Changing a minibinder against an XRE family regulator from Methylobacterium

The target, an XRE family transcriptional regulator from Methylobacterium, has this sequence: MAPAKFRLDPAAPPRLTPEEEARLDAMTDAAITAAAEADPDNPPLTDEEIERGLFARDVRRTRKSLSLTQEGFAAALGIPLGTLRNWEQGRVRPDPALRALIRLVKDDPERAVRVLAVAS

The starting binder, three helices in 69 residues, has this sequence: RRSELARQIDALMARVDDELPDGELDEAEMRAAVRAELPLPSAEEYEAFRIAFRHNFQQYRAALRRRRR

Co-folded model of the target and the binder:
Amino acid sequence: MAPAKFRLDPAAPPRLTPEEEARLDAMTDAAITAAAEADPDNPPLTDEEIERGLFARDVRRTRKSLSLTQEGFAAALGIPLGTLRNWEQGRVRPDPALRALIRLVKDDPERAVRVLAVAS
Amino acid sequence: RRSELARQIDALMARVDDELPDGELDEAEMRAAVRAELPLPSAEEYEAFRIAFRHNFQQYRAALRRRRR
């Protein structure tokens, strides 16, 4: 990974003490969940937020597996570019048909693009 | 706006995923990459980040496991 934002800045945000780091590292998943649920300022993500995020990730990874731009993938799927961008930004909770479509594309992306390109 | 830090973490995780080669980062590597992009000027904010990030990661990992079977 090329460091695009590395800076040697003395005012950089402080790190936790070694003891604090060790305590957090040693917390079980259950303890982390309890701490997050008890924090009124940073509540857990909702199921809907998770579903949107997972869908966005699926769409994005599928597109990148084909080495396509957003414009190219939107064209391959026959959808507006703005629609695809909304999906990748996590703004859409997919219905079952949309989830099934992306699952099929993920399964064999090259075949899916061939099929969809003929229909367009 | 109750999940502002969590939403910032999600947005940065998505961006980090876009900029890295194929393959999954482990939790610590992804945390470090997200941390590099997130301005957290106090130890208190960094501690909140450590907990919120790990919880978001747990939520996504659990949801991914449920989807496989």

The binder's third helix lies along a stretch of the target that includes nonpolar Leu24, Ile32 and Ala36, acidic Glu21, Asp25 and Asp29, a loop holding Pro44 and Leu45, and a helix bearing Ile50 and Leu54. The binder's first helix meets target Arg61 and Lys64. All structures and binding outcomes here come from computer prediction, not measurement. Each candidate is built from the best design so far and compared with it.

The first candidate has phenylalanine in place of Tyr46 and methionine in place of Arg50, both on the third helix. Tyr46 rests on target Leu16, while Arg50 lies against target Leu24 and forms salt bridges with target Glu21 and Asp25. The predicted grip is greatly loosened, and the starting design stays. No reliable bound arrangement emerges. Losing a positive charge beside two acids is a plausible cause, though the missing tyrosine hydroxyl may also matter.

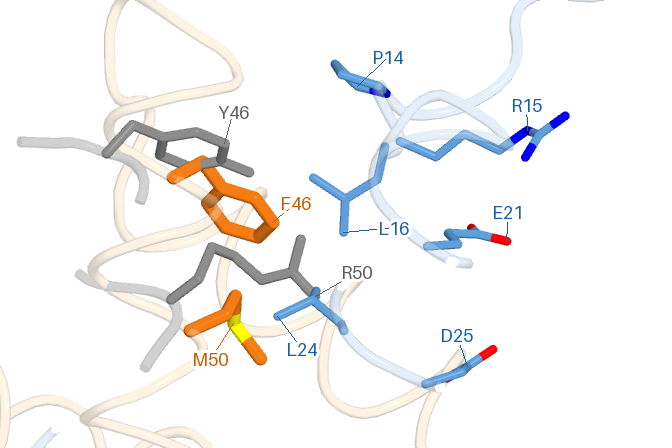
Phenylalanine in place of Tyr46 and methionine in place of Arg50, near target Leu16, Glu21, Leu24 and Asp25, with old side chains gray, new ones orange and target residues blue. Here and below, any dashes link polar atoms that lie close in one sampled model; the text follows the consensus of the predictions, so the two can differ.

Next come glutamate in place of Asp18, which pairs with target Lys64, and tyrosine in place of Arg54. That arginine pairs with target Asp29, touches target Ile32 and hydrogen bonds to the backbone of target Met27. The predicted effect on binding is negative, so neither is kept. The binder's placement becomes uncertain. Glutamate preserves a charge whereas tyrosine removes one, making position 54 the likelier culprit.

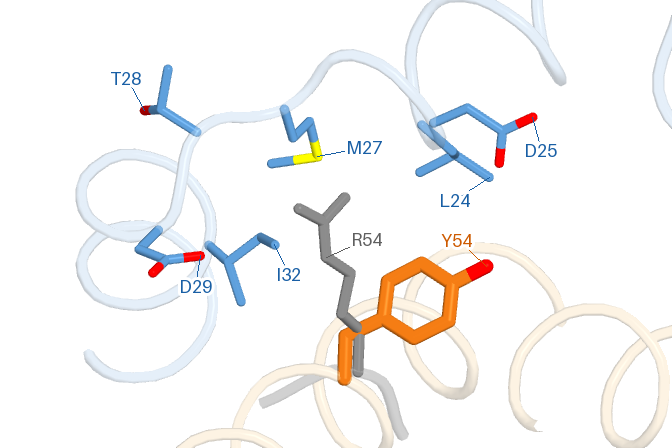
Tyrosine in place of Arg54, near target Met27, Asp29 and Ile32.

Another candidate has histidine in place of Glu19, which has no steady contact, and leucine in place of Tyr60, which covers target Leu45, Ile50, Gly53 and Leu54. These make for a worse predicted binder and are dropped. His19 finds no partner, and Leu60 reaches only target Leu45 and Ile50. Leucine may be too small for this broad nonpolar patch.

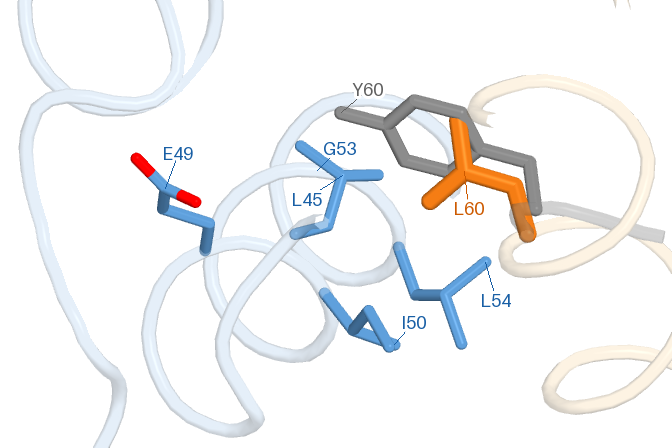
Leucine in place of Tyr60, near target Leu45, Ile50, Gly53 and Leu54.

Two neighbors on the third helix change together, with asparagine in place of His55 and histidine in place of Asn56. His55 touches target Ile32, Thr33, Ala36 and Pro44, and Asn56 touches target Leu45. This variant greatly improves predicted binding and becomes the best design so far. Asn55 keeps target Ala36 and hydrogen bonds to the backbone of target Asn42 and Pro43. His56 keeps target Leu45 and bonds to target Asn42, and the binder's Arg2 now bonds to the same loop. A loop leaves backbone groups free for hydrogen bonding, and satisfying them probably explains the pair's gain.

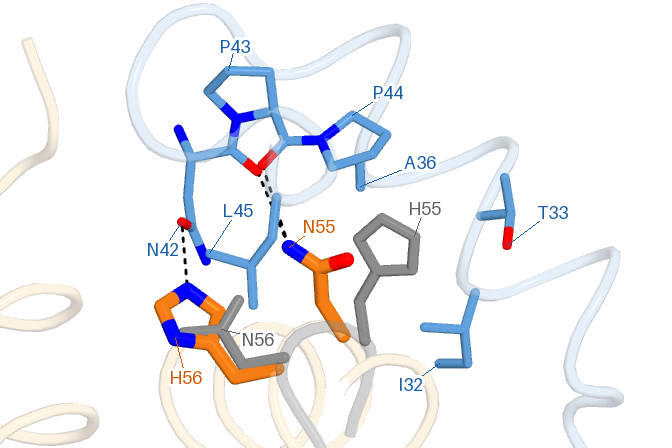
Asparagine in place of His55 and histidine in place of Asn56, near target Ala36, Asn42, Pro43 and Leu45.

With Asn55 and His56 carried forward, the next candidate has aspartate in place of Arg1, which grazes target Pro40 and Asp41, and tyrosine in place of Arg50, the partner of target Glu21 and Asp25. The outcome is a predicted loss of binding, and both are discarded. The binder shifts, Asp1 has no steady contact, and Tyr50 keeps target Leu24 but neither salt bridge. As with methionine, nonpolar contact seems a poor substitute for charge here.

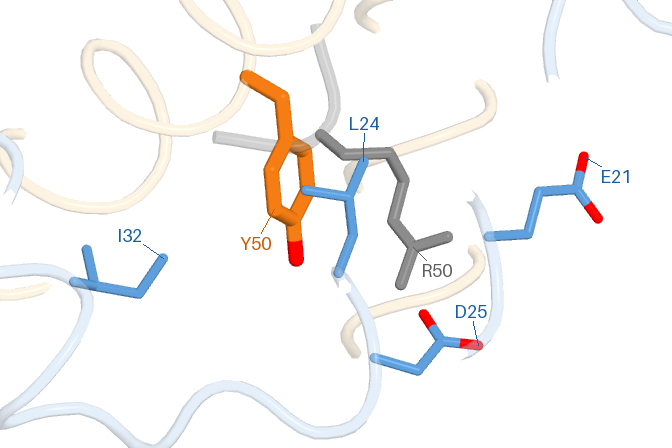
Tyrosine in place of Arg50, near target Glu21, Leu24 and Asp25.

On the first helix, glutamate goes in place of Ala6, which touches target Asn42, and glycine in place of Ala14, which brushes target Arg60. Predicted binding strength shrinks, so the alanines stay. Both new residues keep those contacts, but the binder's Arg2, Asn55 and His56 each lose a hydrogen bond to target Asn42. Glutamate may crowd that network, and glycine may destabilize the helix.

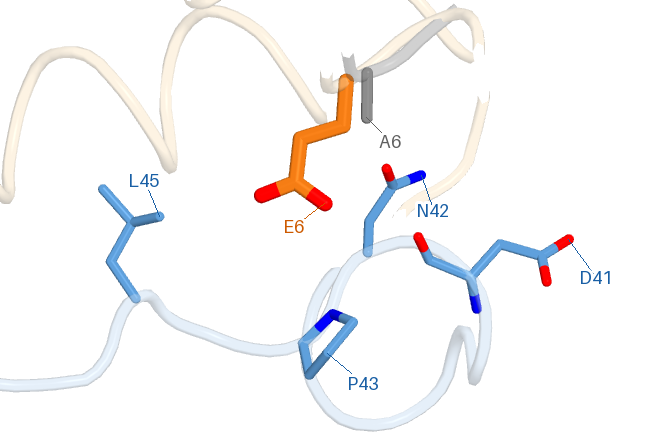
Glutamate in place of Ala6, near target Asp41, Asn42 and Pro43.

The binder is next altered by phenylalanine in place of Tyr46, beside target Leu16, and arginine in place of Tyr60, which now rests on target Gly53 and Leu54. Its predicted grip is much loosened, and the candidate is set aside. It has no dependable position on the target. Arg60 would bring positive charge to a nonpolar patch near the target's own arginines. Phe46, however, has now appeared in two large losses and may share the blame.

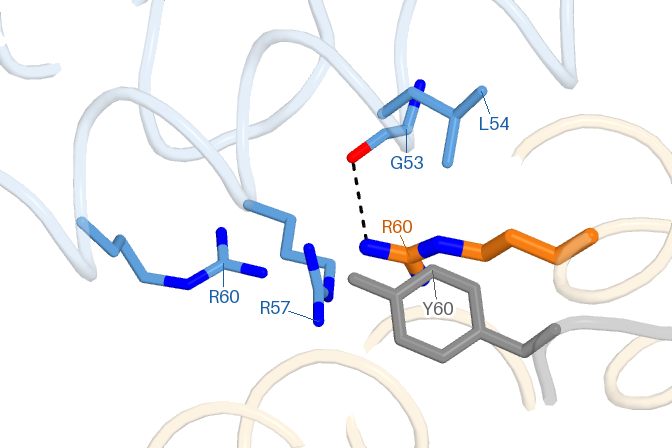
Arginine in place of Tyr60, near target Gly53, Leu54, Arg57 and Arg60.

The following candidate has leucine in place of Pro41, a loop residue just reaching target Pro14, and histidine back in place of Asn55, which bonds to the target's loop backbone. The predicted effect is strongly negative, and neither is adopted. Leu41 adds no contact. His55 rests on target Thr33, Ala36 and Pro44 without the backbone bonds. This supports a role for Asn55, although removing a proline could also unsettle the binder's loop.

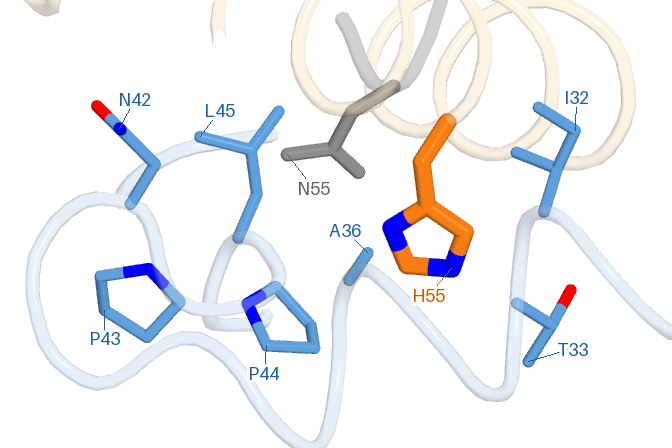
Histidine in place of Asn55, near target Thr33, Ala36, Asn42, Pro43 and Pro44.

In the loop after the first helix, lysine goes in place of Pro21, which grazes target Arg61, and glutamate in place of Asp22, which pairs with target Arg57 and Arg61. These make for a far worse predicted binder and are dropped. With no trustworthy complex to inspect, the cause is uncertain. Lysine could repel the arginines, or the loop may need proline's rigidity and aspartate's shorter reach.

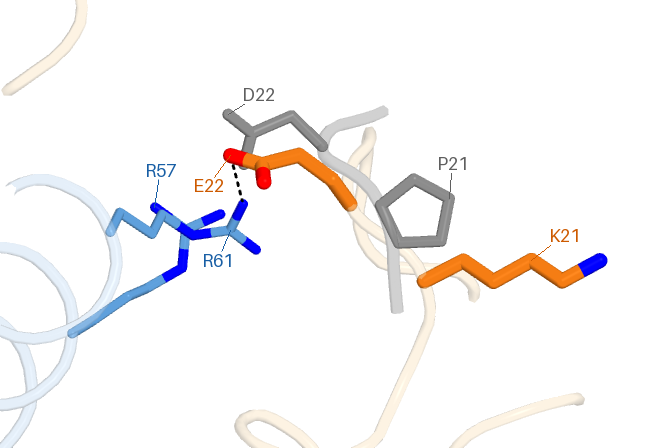
Lysine in place of Pro21 and glutamate in place of Asp22, near target Arg57 and Arg61.

Alanine is then tried in place of Pro21, with isoleucine in place of Leu64, which lies against target Leu54 and Arg57. This variant sharply reduces predicted binding and is not kept. Ala21 has no steady contact and Ile64 retains both partners, so local contacts explain little, though some with target Asn42 vanish elsewhere. Both candidates lacking Pro21 fare badly, hinting that it shapes the loop. Isoleucine also suits a helix less well than leucine.

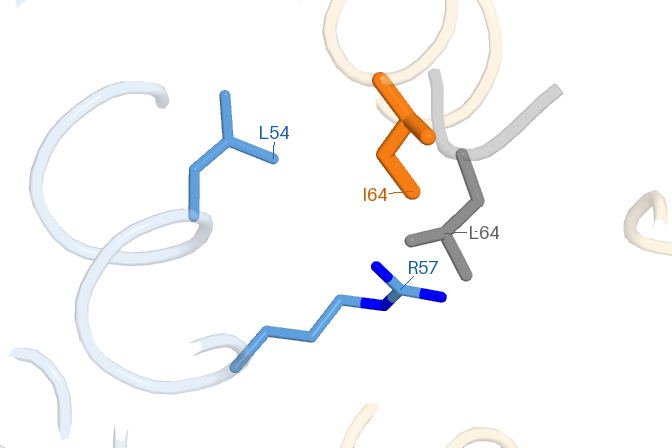
Isoleucine in place of Leu64, near target Leu54 and Arg57.

Next, asparagine goes in place of Ala14, at the edge of target Arg60, and leucine in place of Asp18, which now forms a salt bridge with that arginine. The outcome is a loss of predicted binding, and both are discarded. Asn14 touches target Gly53 and bonds through its backbone to target Arg60, but Leu18 only skims target Arg57. The new contacts apparently do not repay the lost charge pair.

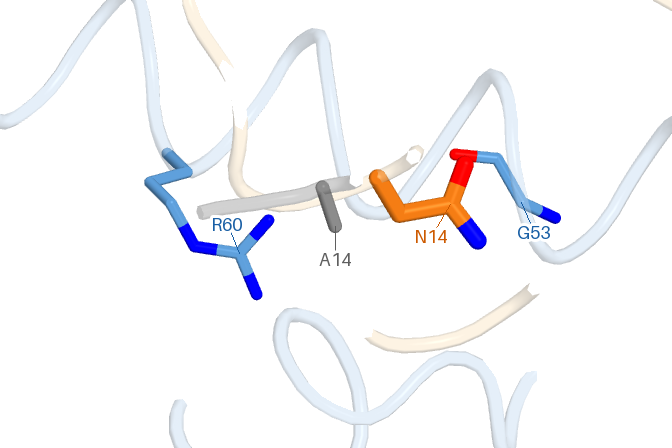
Asparagine in place of Ala14, near target Gly53 and Arg60.

Another candidate has alanine in place of both Arg2 and Leu40. Arg2 hydrogen bonds to target Asn42 and the backbone of target Pro43 and Pro44, and pairs with target Glu49, while Leu40 now has no steady contact. Predicted binding strength shrinks, and the originals stay. Ala2 touches only target Asp41, and Ala40 finds no partner. The arginine's lost bonds are the most apparent explanation.

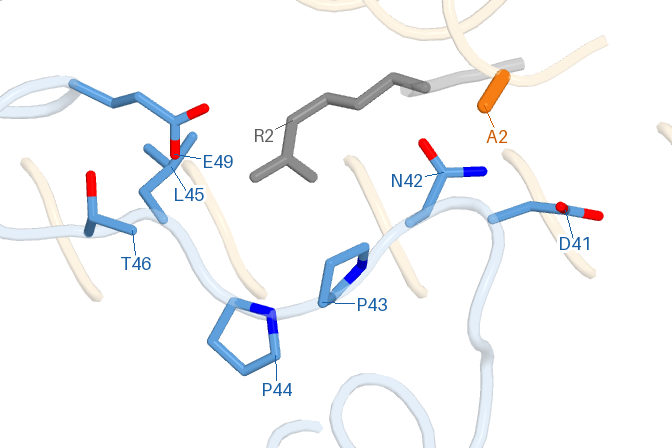
Alanine in place of Arg2, near target Asp41, Asn42, Pro43, Pro44 and Glu49.

The binder is then altered by isoleucine in place of both Arg2, with its bonds to the target loop, and Pro41, near target Pro14. Its predicted grip is greatly loosened, so neither is retained. Ile2 only brushes target Asp41, Ile41 gains nothing, and the binder's Asn55 loses its bond to the backbone of target Asn42. Like alanine, isoleucine cannot supply arginine's polar bonds. The larger loss might reflect the missing proline.

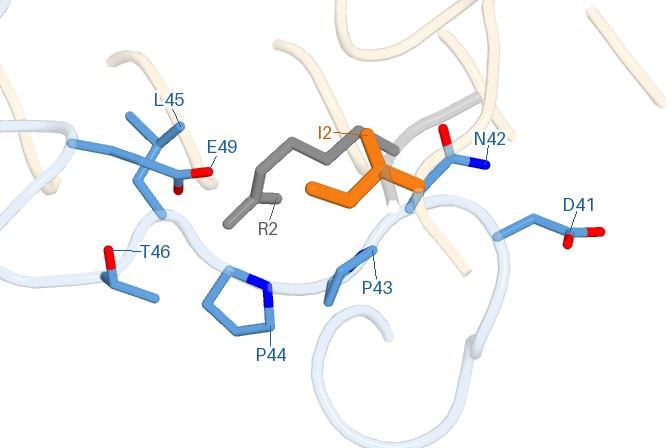
Isoleucine in place of Arg2, near target Asp41, Asn42, Pro43, Pro44 and Glu49.

Methionine now goes in place of Ala14, beside target Arg60, and lysine in place of Glu19, which in the best design so far pairs with target Lys64. The effect on predicted binding is strongly negative, and both are dropped. Met14 reaches target Gly53, but Lys19 has no steady partner. Reversing a charge beside this basic surface probably costs more than the added packing returns.

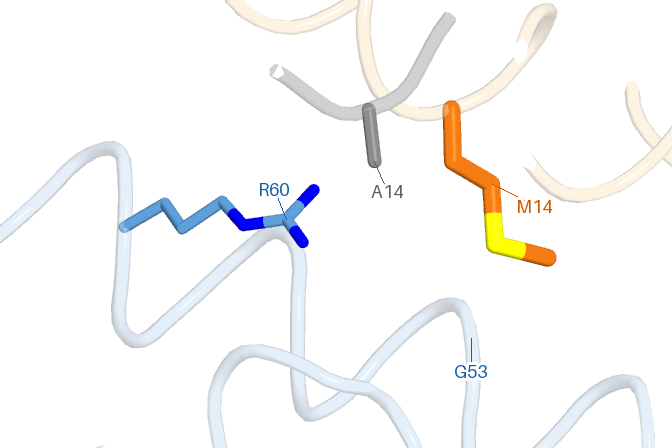
Methionine in place of Ala14, near target Gly53 and Arg60.

The next candidate has arginine in place of both Ala33, which has no steady contact, and Gln58, which touches target Ile32 and hydrogen bonds to target Thr33 and the backbone of target Asp29. These make for a worse predicted binder and are set aside. Arg33 finds no partner. Arg58 keeps both hydrogen bonds but loses target Ile32 and forms no salt bridge. Its charge seems to buy nothing, though these small differences do not clearly explain the loss.

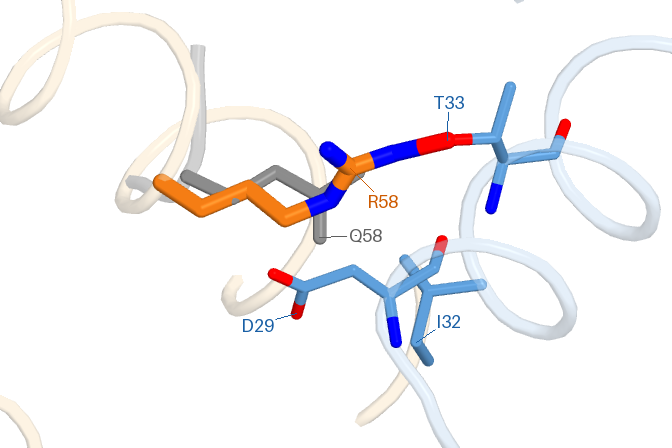
Arginine in place of Gln58, near target Asp29, Ile32 and Thr33.

Then arginine goes in place of Ala28, a second-helix residue without steady contact, and tryptophan in place of Tyr60, which rests on target Gly53 and Leu54. This variant improves predicted binding and becomes the best design so far. Arg28 forms a salt bridge with target Asp25, and Trp60 spans target Leu45, Ile50, Gly53 and Leu54. The larger ring seems to suit the patch that leucine only partly covered, but the credit cannot be divided between the two changes.

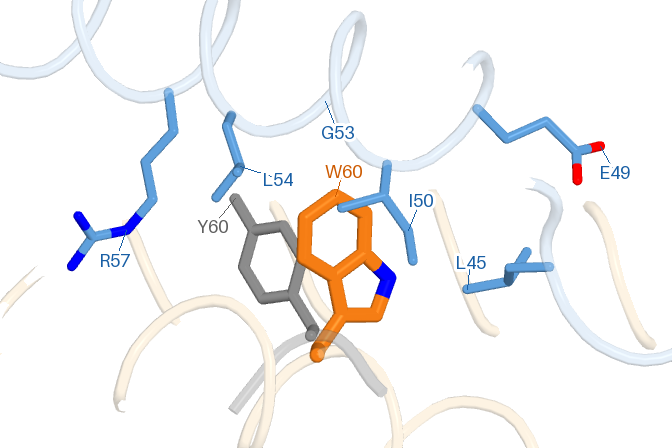
Tryptophan in place of Tyr60, near target Leu45, Ile50, Gly53 and Leu54.

With Arg28 and Trp60 carried forward, histidine goes in place of Asp18, now paired with target Arg60 and Lys64, and lysine in place of Arg31, which grazes target Asp25. The outcome is a large predicted loss of binding, and neither is kept. The binder shifts. Lys31 pairs with target Asp25, but His18 has no steady contact, and the binder's Glu19 and Asp22 lose their salt bridges. Asp18 may help hold this whole acidic segment against the target.

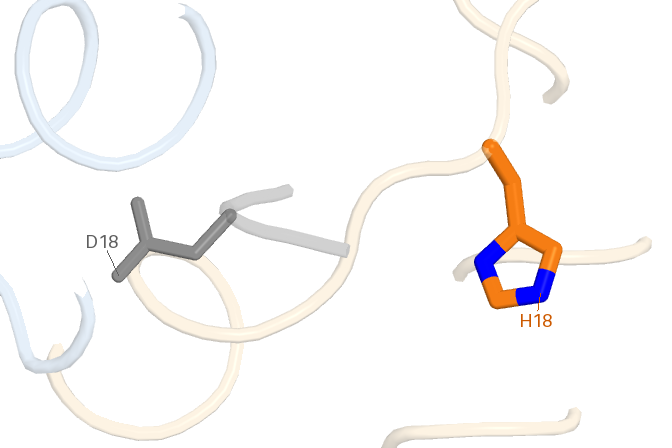
Histidine in place of Asp18, with the old binder laid onto the new pose and no target residue close enough to draw.

A further candidate has methionine in place of Gln59 and isoleucine in place of Arg67. Gln59 touches target Pro44 and bonds to the backbone of target Leu45. Arg67 touches target Leu54 and pairs with target Asp58, though it lies near positive target Arg57 and Lys106. Predicted binding strength shrinks sharply, and both are discarded. No convincing bound arrangement appears. Each change removes a polar link, and either could be responsible.

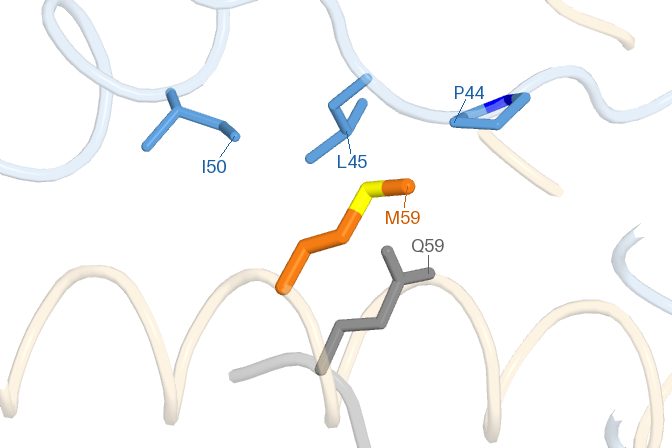
Methionine in place of Gln59, near target Pro44, Leu45 and Ile50.

The best design overall carries Arg28, Asn55, His56 and Trp60. It has a confidently modelled interface and is predicted to bind far better than the start. Its sequence is: RRSELARQIDALMARVDDELPDGELDEREMRAAVRAELPLPSAEEYEAFRIAFRNHFQQWRAALRRRRR

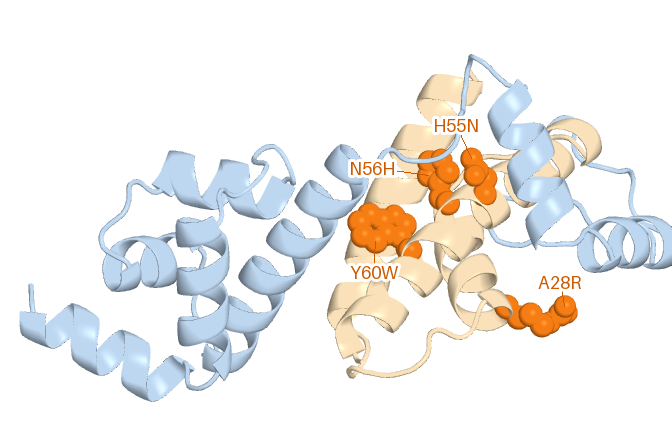
The whole final complex, with the target pale blue, the binder pale orange and the side chains that differ from the start as orange spheres.

For this target, the predictions favor a third helix that matches each patch it crosses. Arginines at binder positions 50 and 54, joined by one at 28, meet target Glu21, Asp25 and Asp29. Asn55, His56 and Gln59 hydrogen bond to the target loop from Asn42 to Leu45, with Gln58 bonding to target Thr33 nearby. A large aromatic at binder position 60 covers target Leu45, Ile50, Gly53 and Leu54, supported by Leu64, while Arg67 pairs with target Asp58. Acidic binder residues at 17, 18, 19 and 22 face target Arg57, Arg60, Arg61 and Lys64.

The predictions also favor keeping the binder's Tyr46, Pro21, Pro41 and Arg2, though the arginine's loop contacts are not among the steady ones in the final model. Because changes always come in pairs, each single preference is an inference. The things to avoid are trading salt bridges or loop hydrogen bonds for nonpolar bulk, facing the target's basic helix with positive charge, and putting a smaller or charged side chain at binder position 60.